Client: What are we starting with?

Consultant: The target is a Pasteurellaceae protein annotated as containing duplicated ABC transporter ATPase domains, perhaps just one domain of it. The binder is a nanobody, numbered sequentially along its chain. All structures and binding effects here are computed, not measured.

Client: The target sequence is: MKKILLLLLLLTGCAQLTPPTQLVAPQSIDYNNKNYYLISQNDLGSVVRYLYVGQGKSPTNWDTAIEILLDRDQQRSFDERIALRKKAYANQSITDFSTYEQQGFLYNYVIYAPTQQNPNWQIDIAKGKNVENCGFIQYQYSLKLEKTQKLHNMNEQKLRSYFKKYAINKELRHLQALPWQWKCQQ

The starting nanobody is: QVQLQESGGGLVQAGGSLRLSCAASGNTKNIVYWGWYRQAPGKEREFVASIYFFTGPYYADSVKGRFTISRDNAKNTVYLQMNSLKPEDTAVYYCAVLSSPKKYPPGTSLYWGQGTQVTVSS

Co-folded model of the target and the binder:
Amino acid sequence: MKKILLLLLLLTGCAQLTPPTQLVAPQSIDYNNKNYYLISQNDLGSVVRYLYVGQGKSPTNWDTAIEILLDRDQQRSFDERIALRKKAYANQSITDFSTYEQQGFLYNYVIYAPTQQNPNWQIDIAKGKNVENCGFIQYQYSLKLEKTQKLHNMNEQKLRSYFKKYAINKELRHLQALPWQWKCQQ
Amino acid sequence: QVQLQESGGGLVQAGGSLRLSCAASGNTKNIVYWGWYRQAPGKEREFVASIYFFTGPYYADSVKGRFTISRDNAKNTVYLQMNSLKPEDTAVYYCAVLSSPKKYPPGTSLYWGQGTQVTVSS
Repeated sequence: MKKILLLLLLLTGCAQLTPPTQLVAPQSIDYNNKNYYLISQNDLGSVVRYLYVGQGKSPTNWDTAIEILLDRDQQRSFDERIALRKKAYANQSITDFSTYEQQGFLYNYVIYAPTQQNPNWQIDIAKGKNVENCGFIQYQYSLKLEKTQKLHNMNEQKLRSYFKKYAINKELRHLQALPWQWKCQQ
Repeated sequence: QVQLQESGGGLVQAGGSLRLSCAASGNTKNIVYWGWYRQAPGKEREFVASIYFFTGPYYADSVKGRFTISRDNAKNTVYLQMNSLKPEDTAVYYCAVLSSPKKYPPGTSLYWGQGTQVTVSS
């Protein structure tokens, strides 16, 4: 009776104090023949975001970047994650995106058009995986595209097709070939 | 540039329910994260529940199954429905948002509300 009661109290207490999962985050990443260095980390509770930028760059001043995101939810299927993502882009009136599962990974791209606050085009291309005892991890490559004289002369529809052909398809092939290394701390 | 106003706190008996609201005003079009946090006297602020724009609702283990987070986009308001309240849920509850353009990685700060007191009596 006394030993059983003490054991039950300990088990109850431990279950309520389980710490959140944590990504094993490297200090640098090599991608596309370029080194990216961890410059910021933002733990929101439900998600943690890790930003990597090139040498001499800042969180607000980069042309390419890598973001690793840990989503601590361990219950959602890929179908559920895809549905949530499609709803999120629809709520933003974004039509130029794709989100799909292939060979146990979730792939995503999105094109963000310039705004007055953010006058560049931005393209995000990502590969993600549900990782056991961890959550959903997304490896994202982002690039900002300034208006140039060549890009300035294209209409928006042709410009979006150009991004898909020369940036997005290339980076999706690179991500498909990239071995998965991301995990949580044990 | 974003102001938050919590409401709906109060005194309730154990086993009761409360619904918190957090209304956002200002530059609300770039909000990608809505979170609820709480702080009991003498303790650190702790995560309760959140919605991140493409990952959906997420709950701390201590409230899962009892609390429900939801959002009304037309009103720029997030809610926390708190059921089966316990004395240990007594705290000041804070709303927080992340206003970040989807084009930029993290590095922007959370905006915080002033808090609303929730007291659960035995």

How does it sit?

Consultant: Its CDR1 loop and framework meet the target's L44 to S46 loop. CDR2 covers target V47, R49 and L69 and extends to R76 and R85, while CDR3 reaches L51, Y112 and N118.

Client: Round one changes the binder's N to H at position 30 and S to L at position 50, which hydrogen-bond to target Q117 and S46 respectively. Tighter or looser binding?

Consultant: Much looser, by prediction, with no reliable pose. Leucine cannot replace serine's hydrogen bond and may crowd the target loop, though either mutation could be responsible.

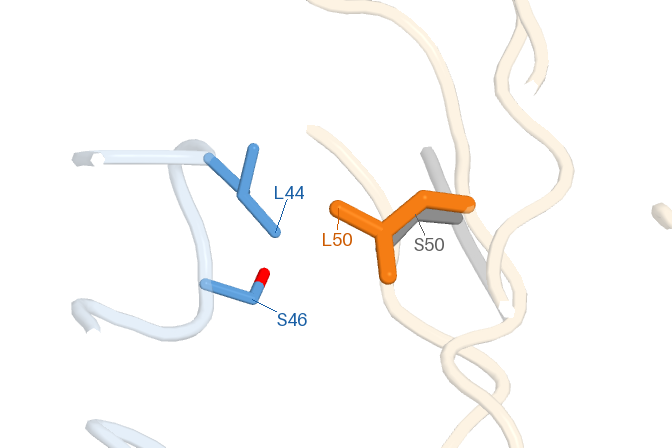
S to L at position 50 near target L44 and S46, with the old side chain gray, the new orange and target residues blue. The close-ups each come from a single predicted structure, whose polar contacts are dashed; a bond that most other predictions lack is treated as absent in the text.

Client: Next come Y to I at position 52 and F to Y at position 54. Y52 lies against target L44, V47, R49 and L69, hydrogen-bonding to R49; F54 meets R85. Does stronger binding result?

Consultant: No, predicted binding weakens sharply and the placement is uncertain. Isoleucine lacks the ring and hydroxyl that probably suit this mix of greasy and charged neighbors.

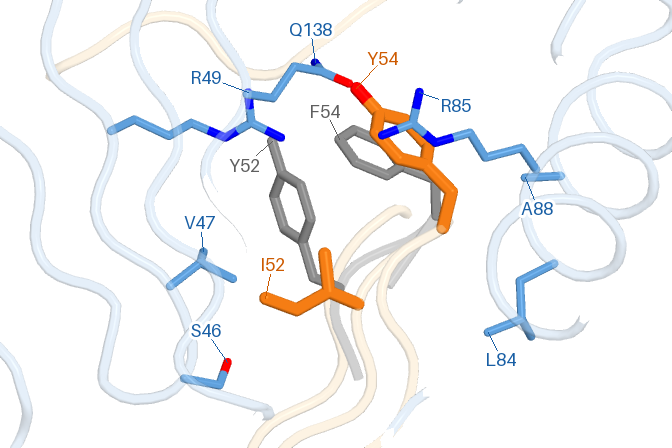
Y to I at position 52 and F to Y at position 54, with target V47, R49 and R85.

Client: Take K to S at position 102, which contacts target Y112, and P to G at position 106, which contacts R49. Claim: this binds better. Agree?

Consultant: Agree, it is predicted to, and becomes the current lead. S102 meets target N118, while G106 only grazes the surface. Binder P105 gains target E67, and binder G107 forms a backbone hydrogen bond with P59, although binder L110 loses its packing against L44. Smaller residues may let CDR3 settle closer.

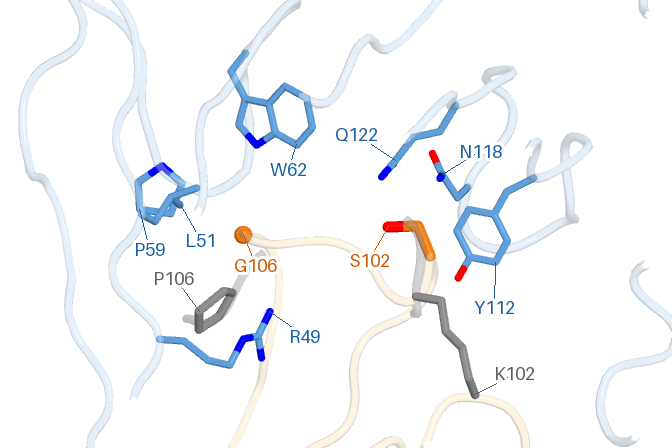
K to S at position 102 and P to G at position 106, with target R49, P59 and N118.

Client: Now P to Y at position 101, which brushes target N118, and K to L at position 103, which rests on Y112. These would impair recognition. True?

Consultant: True, severely in the model. The binder shifts: Y101 takes over target Y112, L103 only skims W62 and K144, and the new E67 and P59 contacts disappear. Gaining an aromatic contact apparently cannot offset disturbing the loop.

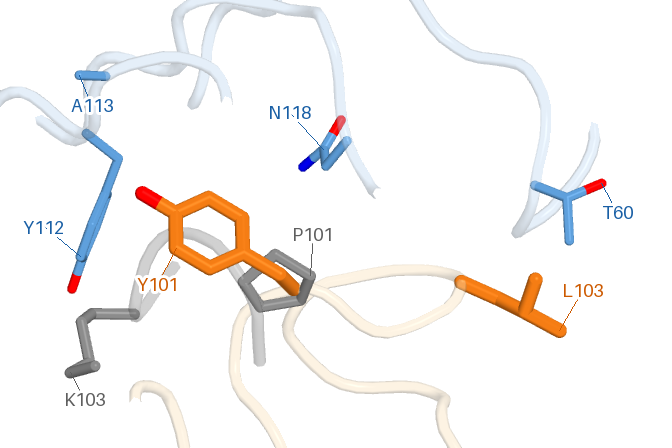
P to Y at position 101 and K to L at position 103 near target Y112 and N118, with the old binder overlaid on the new pose.

Client: What about G to R at position 56 and Y to F at position 104? G56 grazes target R76 and L84; Y104 contacts W62, N118, Q122 and K144, hydrogen-bonding to N118. Tighter or looser?

Consultant: Far looser is the prediction, without a dependable pose. Arginine adds bulk and positive charge near target R76, and phenylalanine lacks the hydroxyl; either might hurt.

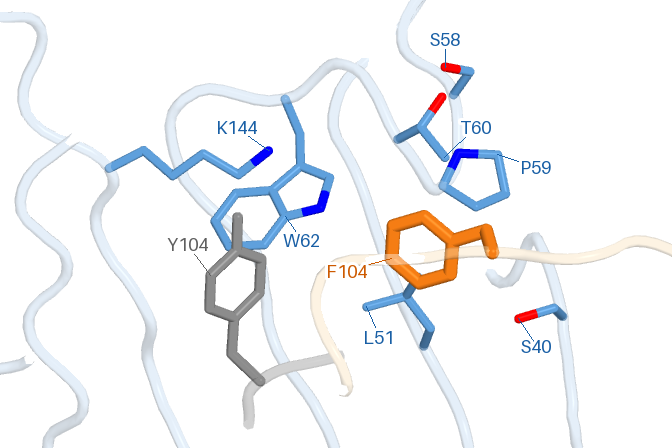
Y to F at position 104 near target W62 and K144, overlaid on the earlier design's pose.

Client: Does K to E at position 103, beside target Y112, with Y to P at position 104, in that same patch, strengthen binding?

Consultant: No, computed binding weakens. The binder moves, E103 scarcely reaches target R49 and N118, and P104 keeps only W62. The P59 bond also goes, suggesting a less well seated CDR3.

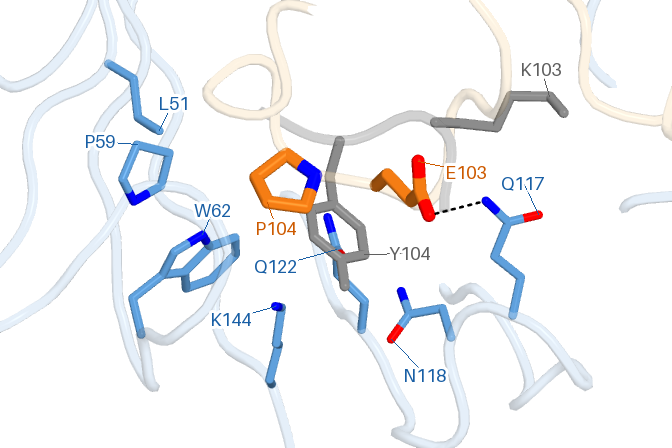
K to E at position 103 and Y to P at position 104, with target W62, N118 and Q122.

Client: Consider N to L at position 30, currently without a steady contact, and P to R at position 105, against target L51 and E67. I claim a better binder.

Consultant: I disagree; it is predicted to be much worse. L30 finds no steady partner, and R105 merely brushes target P59 instead of pairing with E67. The pose shifts, losing contacts with R49, Y112 and the P59 backbone. Proline's rigidity may have supported the loop.

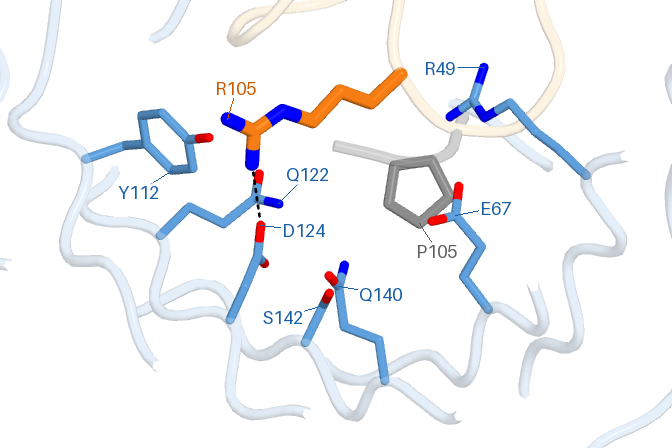
P to R at position 105, with target R49, E67 and Y112.

Client: Then Y to L at position 52, on target V47, R49 and L69, and F to G at position 54, on R85. Is it true that recognition suffers?

Consultant: True, the model expects a large loss and gives no convincing pose. Removing both rings probably strips away too much packing surface.

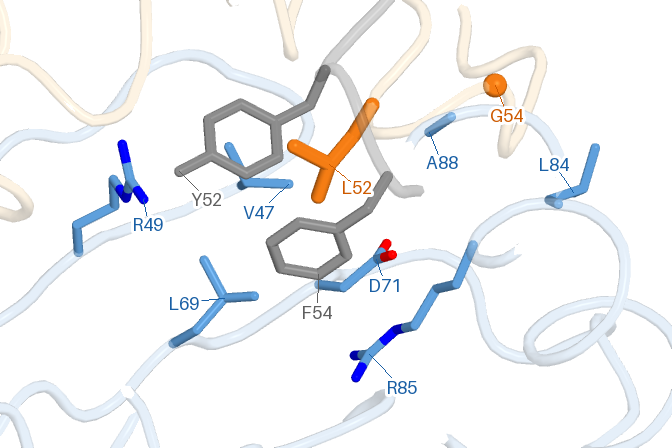
Y to L at position 52 and F to G at position 54, with target R49, L69 and R85.

Client: This round combines G to R at position 56, near target R76, and K to R at position 103, on Y112. Tighter or looser than the current lead?

Consultant: Much looser, as modelled. R56 hydrogen-bonds to the target's Q75 backbone, and R103 to the backbone of A113, N118 and N120. But the binder shifts, Y52 loses target R49 and L69, and F54 loses R85. The added bonds seem poor compensation for displacing CDR2.

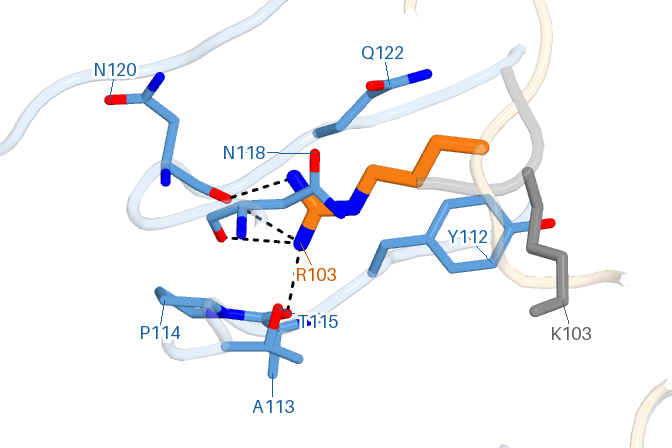
K to R at position 103, with target Y112, A113, N118 and N120.

Client: Do G to E at position 56, again near target R76, and Y to N at position 58, against S46, R72 and D73, give stronger binding?

Consultant: No, it is expected to weaken greatly, with no trustworthy pose. A charge complementary to target R76 does not rescue this pair; glutamate may not fit, and asparagine covers less than tyrosine.

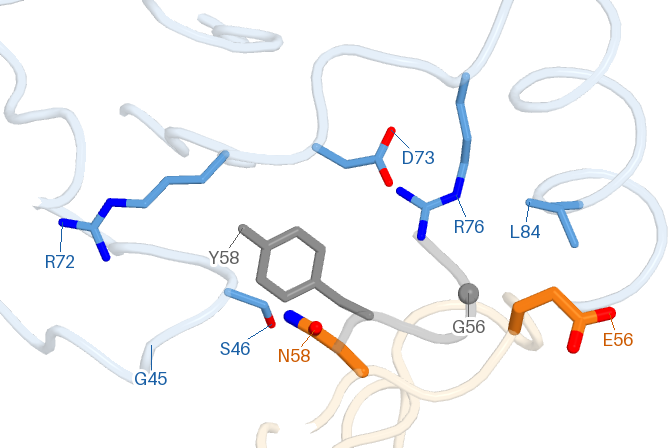
G to E at position 56 and Y to N at position 58, with target R72, D73 and R76.

Client: Suppose Y to W at position 52, over target V47, R49 and L69, joins G to L at position 56, beside R76 and L84. A better binder, agreed?

Consultant: No, far worse by prediction. In a shifted pose, W52 keeps only target V47, L56 hardly reaches R76, and contacts with D71 and R85 are lost. Extra bulk may push CDR2 out of place.

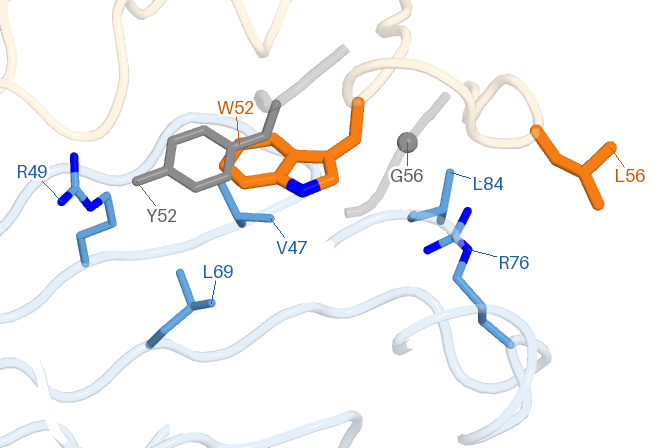
Y to W at position 52 and G to L at position 56, with target V47, R49 and R76.

Client: Statement: Y to R at position 52, against target R49, plus G to N at position 106, skimming R49, L51, P59 and W62, impairs recognition. True?

Consultant: True, predicted recognition drops steeply and the pose is unresolved. The arginine could repel target R49, while asparagine may restrict CDR3.

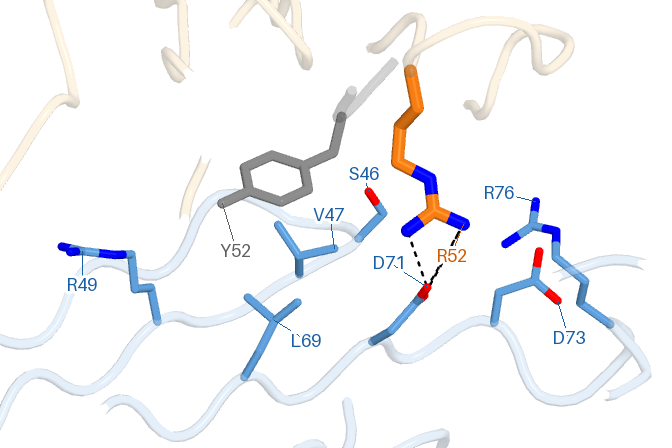
Y to R at position 52, with target V47, R49 and L69.

Client: Next are S to G at position 102, on target N118, and Y to T at position 104, on W62, N118, Q122 and K144. Tighter or looser?

Consultant: Neither; it is predicted to bind about as well, and the current lead stays. T104 makes only glancing contacts, but G102's backbone hydrogen-bonds to target Q122, and binder S100 bonds to R49. These may offset the lost ring and some lost framework contacts.

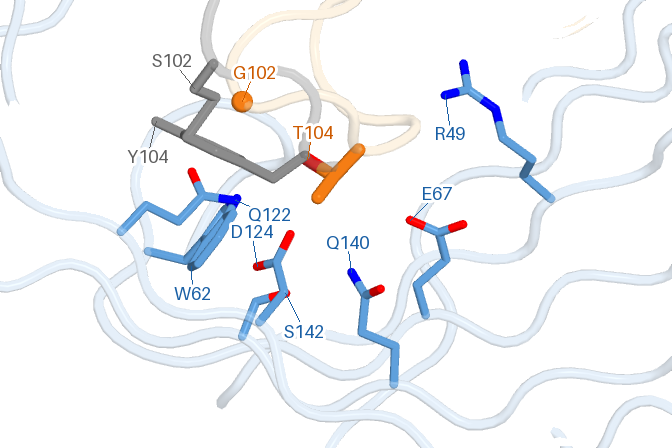
S to G at position 102 and Y to T at position 104, with target R49, W62 and Q122.

Client: Now T to L at position 55, against target D71, and P to T at position 57. Both old residues bond to target R76 through their backbones. Does binding strengthen?

Consultant: Yes, stronger binding is predicted, and this becomes the current lead. Those contacts persist, L55 adds target V47 and L69, and T57 adds another hydrogen bond to R76. Binder N30 also regains Q117. Leucine plausibly fills a hydrophobic patch while threonine supplies a polar partner, though their contributions cannot be separated.

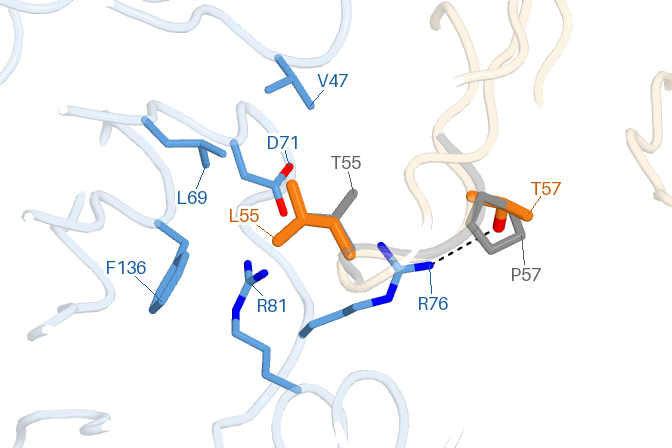
T to L at position 55 and P to T at position 57, with target V47, L69 and R76.

Client: Take G to A at position 56, grazing target R76 and L84, and Y to N at position 104, against W62, N118, Q122 and K144. Claim: a better binder.

Consultant: Disagree; the prediction is much worse. A56 still only grazes its neighbors, N104 just brushes target Q122, and binder L55 loses V47 and L69. Even a methyl group may distort CDR2, although losing the tyrosine could contribute.

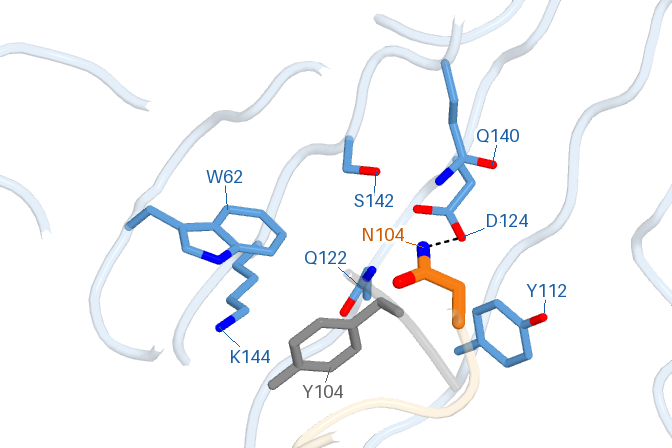
Y to N at position 104, with target W62, Q122 and K144.

Client: And G to S at position 106, lightly touching target L51, P59 and W62, with L to V at position 110, lightly touching L44? Is recognition impaired?

Consultant: Yes, in the model. S106 stays in light contact and V110 brushes target N42, while CDR2 loses hydrogen bonds to R76 and packing against R72. The local contacts do not explain that distant loss.

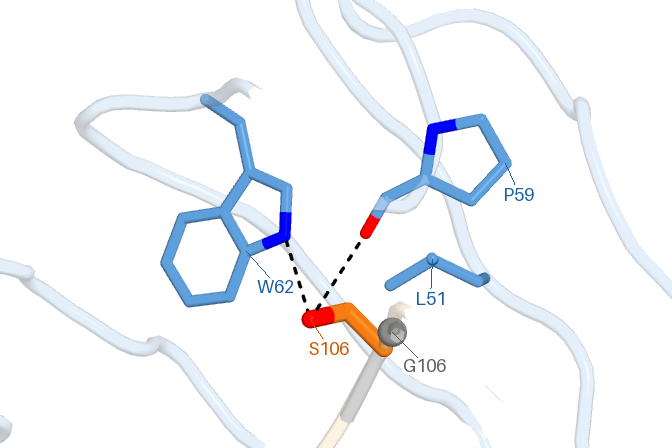
G to S at position 106, with target L51, P59 and W62.

Client: Which design comes out best?

Consultant: The one carrying K to S at position 102, P to G at position 106, T to L at position 55 and P to T at position 57. It has a confidently modelled interface and is predicted to bind better than the start.

Its sequence is: QVQLQESGGGLVQAGGSLRLSCAASGNTKNIVYWGWYRQAPGKEREFVASIYFFLGTYYADSVKGRFTISRDNAKNTVYLQMNSLKPEDTAVYYCAVLSSPSKYPGGTSLYWGQGTQVTVSS

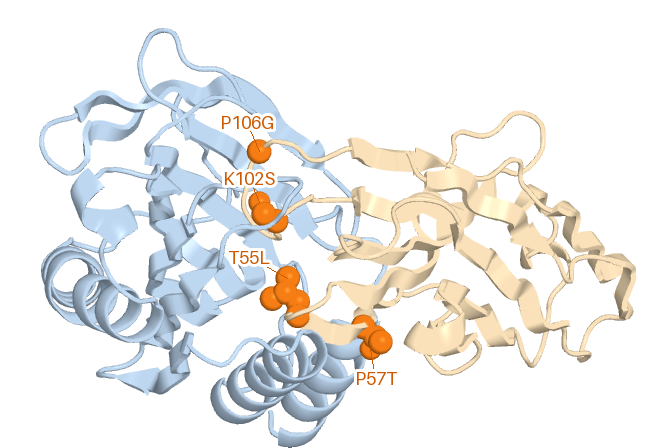
The final complex, with the target pale blue, the binder pale orange and side chains differing from the start as orange spheres.

Client: So what does this target want?

Consultant: In CDR2, the predictions favor tyrosine at 52 against target V47 and R49, hydrophobic leucine at 55 over V47 and L69, and polar threonine at 57 beside R76. They favor keeping G56 and the rings of F54 and Y58, with binder Y33, Y37, F47 and S50 holding the target's L44 to S46 loop.

In CDR3, they favor small residues at 102 and 106, lysine at 103 against target Y112, and proline at 105 by E67, with binder G107 bonded to target P59. Tyrosine at 104 packs broadly, though threonine is tolerated alongside glycine at 102.

They argue against replacing binder Y52 or G56, and against new contacts that dislodge either loop. Since every mutation comes in a pair, these preferences for single positions remain inferences.